Side-chain substitutions in a minibinder against a metal-sensitive transcriptional regulator

The target is a metal-sensitive transcriptional regulator from a Chloroflexota bacterium.

Target sequence: MLPEASGLPAEAREDLIRRLRKIEGQTQGIQRMLADGRACREVLNQLASVRAATHRVSLELMKHYALACLQDPHCMESEQDLADLIDMLLRLPT

Starting minibinder: MTPETREFYIALLLFGLDLRFMGASSEEAGRHVQRMRNMFDNGVPLDDVKRTMEETKARTNARIKAQ

Modelled complex:
């Protein structure tokens, strides 16, 4: 069982939200590129950038959660919950 | 779950994350994660498993940077 996002430290939550706002801006830029008829390769490169940024947010979220669990014995109280999180980490697309 | 087992799984998660942050593929990270789980399940002391995790991270980082 994964913890709720509300269990993250405020600074970590704010950093993740900031990263997501940048991704939002990137996707809005891609919309403009399509409207302007930019070359397919240029659009695909920007989509790859969005994928990388989203992947980074996933890793950062999991890292902050893991670090929080080191300090909280009630976090992920079962072996299966921890195993499930590790499996999720290992299946995150690039 | 025992405190030692919990400590192992948290260390294992951080180990897998470190590998992915270095650029290791999910397949490669998965192989290393499974190897550490096998060591722990077979009774290797946790401190020895953690040392192997650090060695594995160092070798993986060196290999990725050489590419």
């Amino acid at each position: 069982m994964l913890p709720e996002a509300s269990g993250l430290p405020a600074e970590a939550r704010e950093d993740l939200i900031r990263r997501l706002r940048k991704i939002e801006g990137q996707t809005q830029g891609i919309q403009r590129m399509l409207a302007d008829g930019r070359a397919c390769r240029e659009v695909l490169n920007q989509l790859a950038s969005v994928r990388a940024a989203t992947h980074r947010v996933s890793l950062e979220l999991m890292k902050h959660y893991a670090l929080a669990c080191l300090q909280d014995p009630h976090c992920m109280e079962s072996e299966q919950d921890l195993a499930d999180l590790i499996d999720m980490l290992l299946r995150l697309p690039t | 779950m025992t405190p030692e087992t919990r400590e192992f799984y948290i260390a294992l998660l951080l180990f897998g994350l470190d590998l992915r942050f270095m650029g290791a593929s999910s397949e490669e990270a998965g192989r290393h994660v499974q190897r550490m789980r096998n060591m722990f399940d077979n009774g290797v002391p946790l401190d020895d498993v953690k040392r192997t995790m650090e060695e594995t991270k160092a070798r993986t980082n060196a290999r990725i940077k050489a590419q």

All structures and changes in binding described here are computed predictions, and none has been checked by measurement.

The first mutant is S26G, in the binder's second helix, where serine only grazes target L90. Can we make it without losing binding? Yes, predicted binding improves greatly, and S26G enters the baseline. Glycine also just grazes L90, so the contacts don't explain the gain, though space here may be tight.

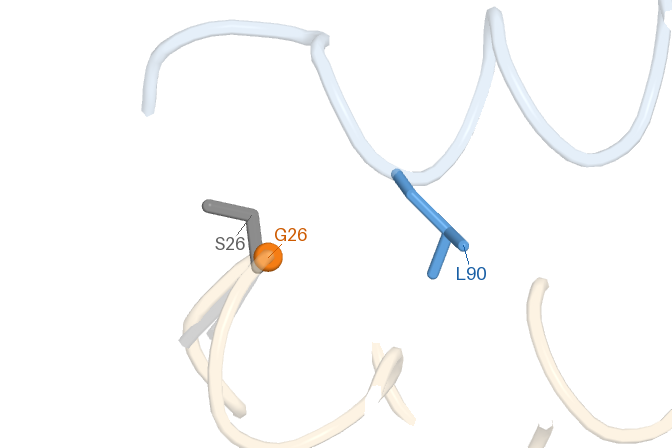
S26G beside target L90, with the old side chain in gray, the new one in orange and target residues in blue. Dashes in these pictures mark polar contacts in a single prediction; the text follows the consensus of the predictions, so the two can differ.

Binder Y9, in the first helix, hydrogen-bonds to target E79 and rests against E79 and L82. True or false: Y9K boosts affinity? False; predicted affinity falls. Lysine touches both residues but loses the hydrogen bond, and binder M1 loses contact with target L82. A charge probably suits this partly greasy patch poorly.

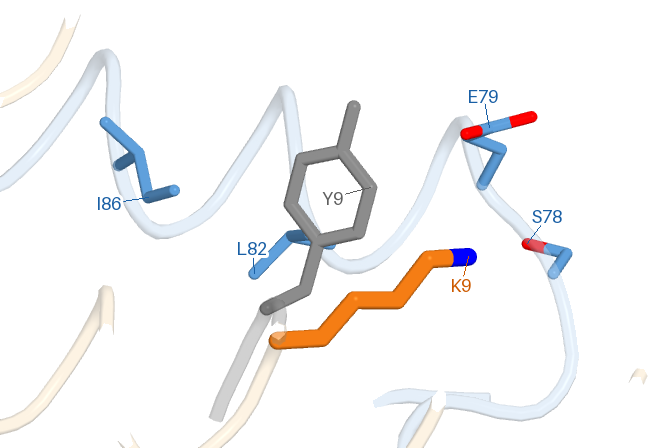
Y9K with target S78, E79, L82 and I86.

Binder A29, in the second helix, lightly brushes target L90. Would A29K tighten or loosen the grip? Loosen it considerably, the prediction says. Lysine reaches target L89 and L90 and hydrogen-bonds to the L89 backbone, while binder R20 gains contact with target T94. However, R20 loses its own bond to L89, and binder Y9 loses its bond to target E79. The long side chain seems to disturb the existing fit.

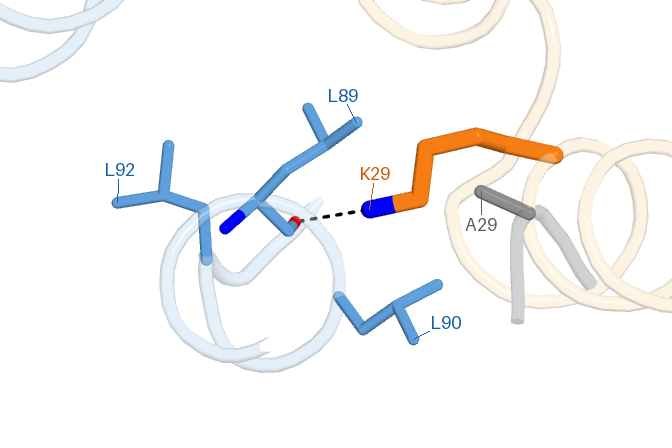
A29K with target L89, L90 and L92.

Y9M+L14F replaces both the binder's tyrosine beside target E79 and L82 and its first-helix leucine against target A66 and L67. Keep, cut or indifferent? Keep; predicted binding improves, and both join the baseline. Methionine gives up the E79 hydrogen bond but adds target A83, while phenylalanine extends to target L70. Broader hydrophobic contact may outweigh losses elsewhere: binder R6's bonds to the target backbone at C69 and D72, and binder L13's contact with A66. This mutant cannot divide the credit between its substitutions.

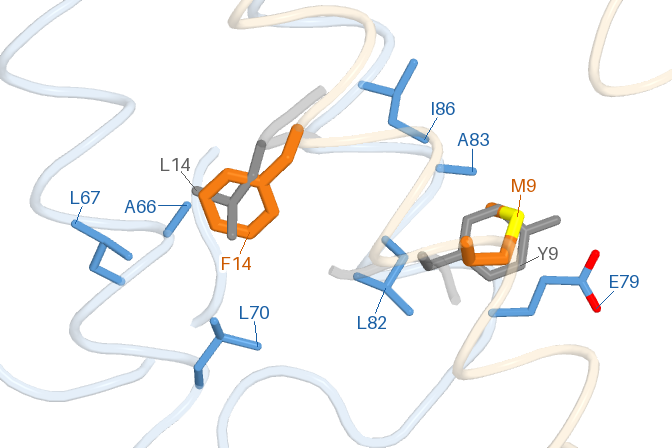
Y9M+L14F with target A66, L67, L70, E79, L82 and A83.

Binder F14 now covers target A66, L67 and L70. What does F14I do to target engagement? It is predicted to weaken it, so F14 stays. Isoleucine holds only A66, although binder R6 regains those backbone bonds and touches target P73. The shorter, branched side chain apparently cannot span the patch as the ring does.

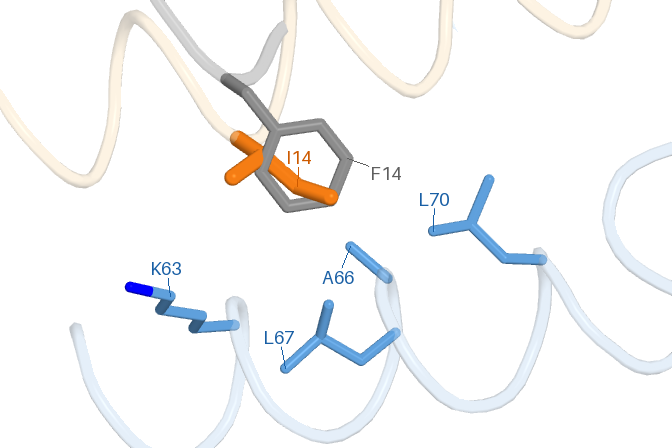
F14I with target K63, A66, L67 and L70.

Binder R20, in the first helix, lies against target L59 and hydrogen-bonds to the backbone of L89, L90 and L92. Can we make R20L without losing binding? No, binding is expected to drop. Leucine touches L59 and L89 but makes none of those bonds, and it may be too short to compensate through packing.

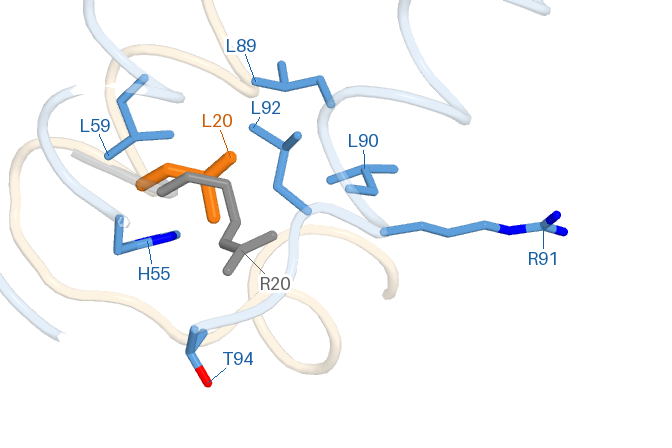
R20L with target L59, L89, L90 and L92.

M1D+R20W changes that same arginine along with the binder's first residue, which sits in a loop against target S78, E79 and L82. True or false: the pair raises affinity? False; computed affinity drops sharply. No reliable bound arrangement emerges. Aspartate might repel E79 and tryptophan might be too bulky, but neither can be singled out.

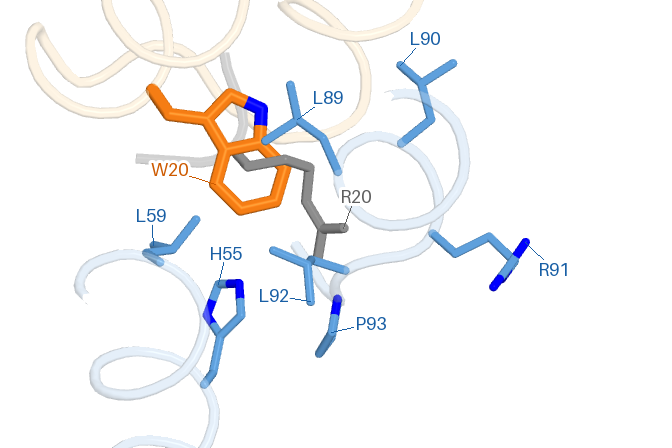
R20W with target H55, L59, L89, L90 and L92.

Binder M9 contacts target E79, L82 and A83. Does M9W tighten or loosen the hold? Neither, by prediction, and methionine stays. Tryptophan keeps those neighbors and adds target I86, while binder T5 meets E79. The position seems to accept a larger hydrophobic group without rewarding it.

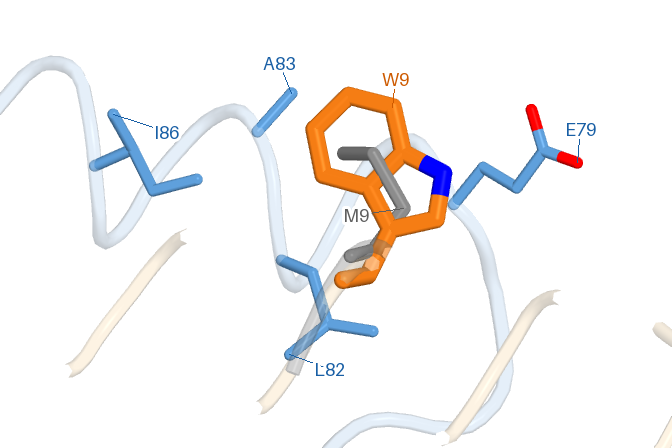
M9W with target E79, L82, A83 and I86.

In the first helix, binder L12 leans on target I86. What's the call on L12K: keep, cut or indifferent? Cut; modelled binding worsens. Lysine still touches I86, and binder R20 gains packing with target L89 while losing its bond to the L90 backbone. Putting a charge against a hydrophobic side chain is the likely cost.

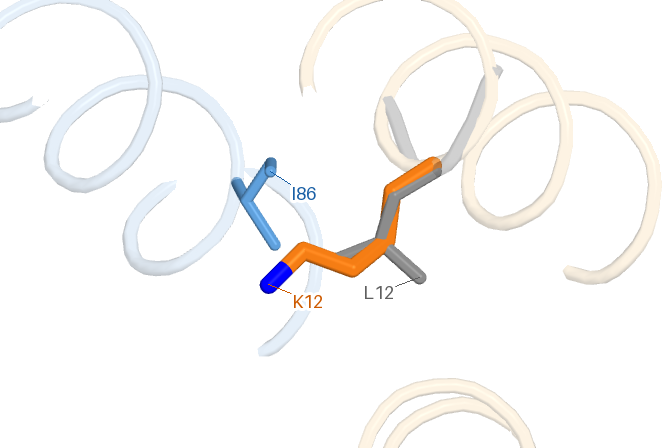
L12K beside target I86.

R20Y puts an aromatic ring where the binder's arginine meets target L59 and the backbone of L89, L90 and L92. What happens to engagement? It is predicted to be much weaker. Yet tyrosine touches target H55, L59, L89, L90 and T94 and keeps the bonds to L89 and L90. The L92 bond goes, as does binder M9's contact with target E79, but these changes hardly explain so large a drop. A rigid ring may fit awkwardly here.

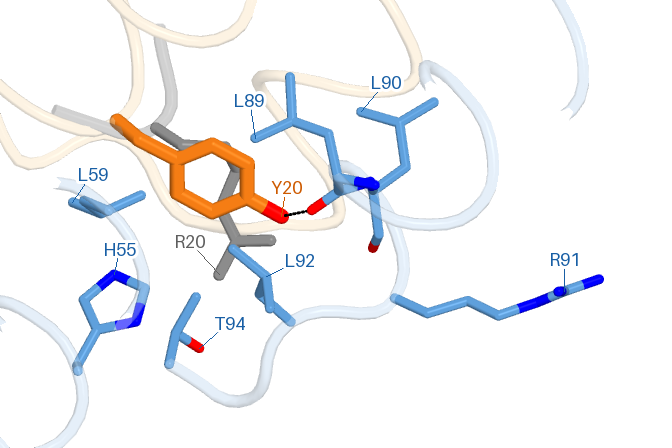
R20Y with target H55, L59, L89, L90, L92 and T94.

Binder A29 makes only glancing contact with target L90. Is A29G safe to make? Yes, predicted binding holds steady, though the baseline keeps alanine. Glycine skims L90 in the same way, suggesting that the methyl group contributes little and that being small is what counts.

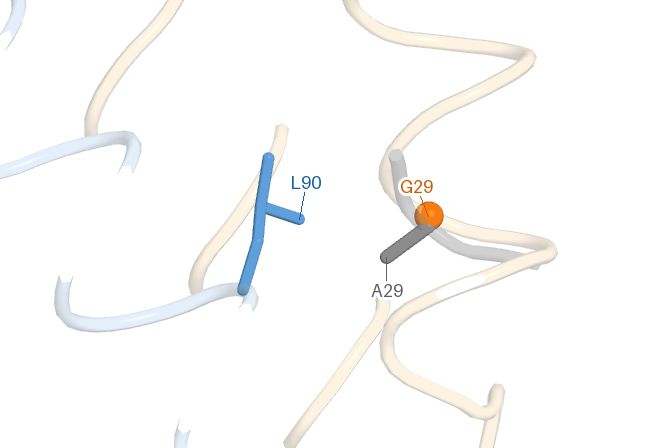
A29G beside target L90.

Binder G26 likewise scarcely meets target L90. True or false: G26F increases affinity? False; predicted affinity falls steeply. The binder can no longer be placed on the target with confidence. Since glycine also beats serine here, a plausible reading is that the ring has no room.

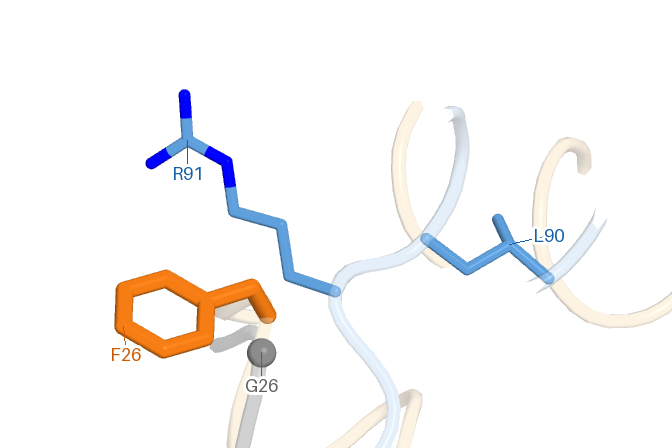
G26F with target L90 and R91.

R20M removes the charged group that links the binder to the target backbone at L89, L90 and L92. Would it tighten or loosen the grip? Likely neither: predicted binding is about level, and R20 stays. Methionine forms none of those bonds but nestles against target L59, L89 and L90. A long, flexible chain apparently can make up for them through packing, where leucine falls short.

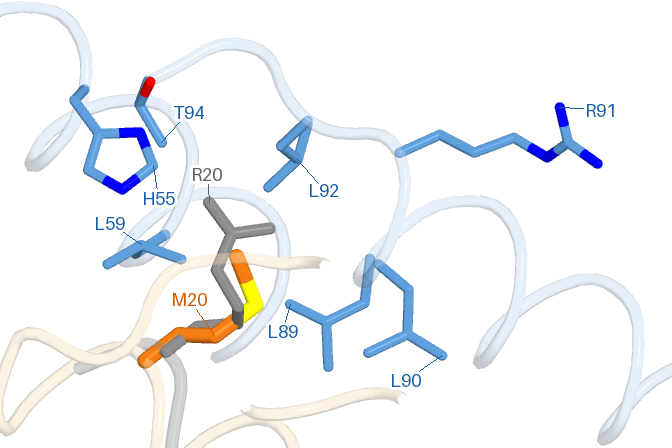
R20M with target L59, L89, L90 and L92.

Binder L13, midway along the first helix, sits against target L85 and I86. Is L13Y one to keep, cut or shrug at? Keep; computed binding improves, and Y13 joins the baseline. Tyrosine retains both contacts, adds target M62, A66 and L89, and hydrogen-bonds to the M62 backbone. Binder R20 also settles against L89. The ring probably fills a hydrophobic space more completely while its hydroxyl finds a polar partner.

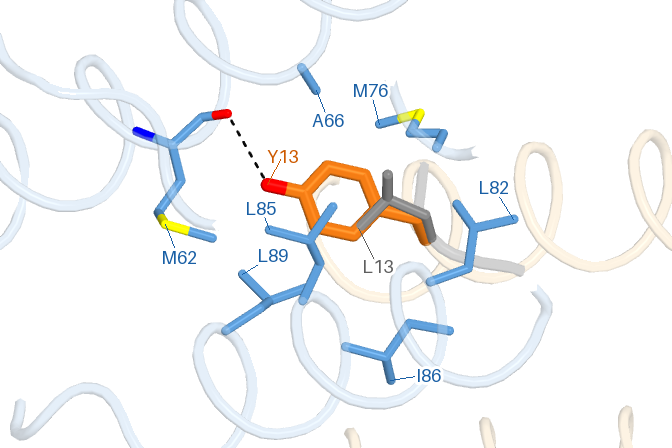
L13Y with target M62, A66, L85, I86 and L89.

One helical turn along, binder G16 is only just in touch with target L89. What should G16F do to engagement? The prediction is far weaker engagement. There is no trustworthy bound structure to inspect, but glycine may allow a close approach that phenylalanine blocks.

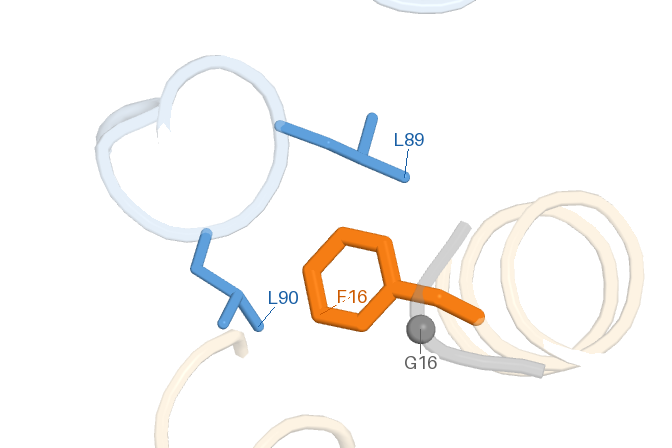
G16F with target L89 and L90.

R20M+F21L replaces the binder's backbone-bonding arginine and the neighboring phenylalanine, which spreads over target R56, L59, E60 and K63. Can we make both without losing binding? Yes, binding is expected to hold, and the baseline is unchanged. Methionine again meets target L59, L89 and L90, while leucine keeps only R56 and L59. As R20M alone is neutral on the previous baseline, the ring's extra reach seems dispensable.

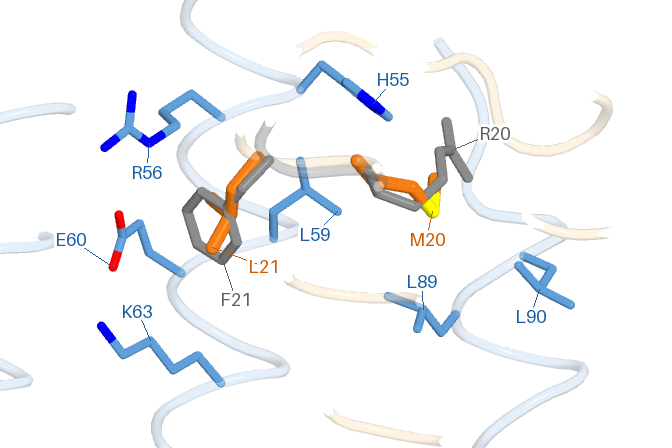
R20M+F21L with target R56, L59, E60, K63, L89 and L90.

L17N+R20W changes the binder's first-helix leucine against target K63 and L89, together with the arginine beside target L59 and L89. True or false: this lifts affinity? False; predicted affinity is far lower, and no dependable complex emerges. Asparagine may be too polar for its surroundings, and tryptophan too large, but their effects are not separated.

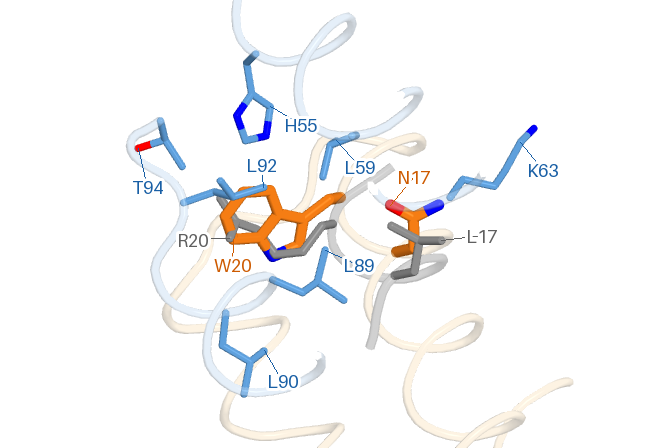
L17N+R20W with target L59, K63, L89, L90 and L92.

The best design overall is S26G+Y9M+L14F+L13Y, which is predicted to bind far better than the start.

Its sequence: MTPETREFMIALYFFGLDLRFMGASGEEAGRHVQRMRNMFDNGVPLDDVKRTMEETKARTNARIKAQ

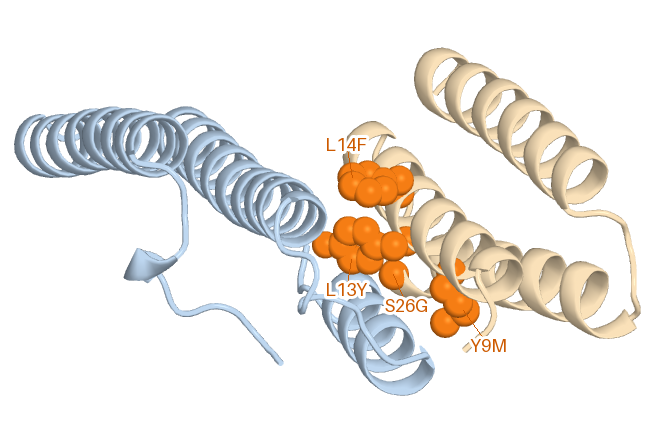
The final complex, with the target in pale blue, the binder in pale orange and side chains that differ from the start as orange spheres.

The predictions favor a largely hydrophobic face on the binder's first helix. Tyrosine suits position 13, where it joins packing with a bond to the target's M62 backbone, and phenylalanine suits 14, across target A66, L67 and L70. Position 9 takes methionine or tryptophan, 20 a long, flexible arginine or methionine, and 21 phenylalanine or, at least alongside M20, leucine. Binder M1, I10, L12, L17 and V33 complete the modelled packing, while R6 bonds to the target's M76 backbone and R37 forms a salt bridge with target E79.

The predictions also favor small residues near target L89 and L90: glycine at binder positions 16 and 26, and alanine or glycine at 29. They argue against bulk at those sites, lysine at 9 or 12, isoleucine at 14, and leucine or tyrosine at 20, even when the new side chain touches more of the target.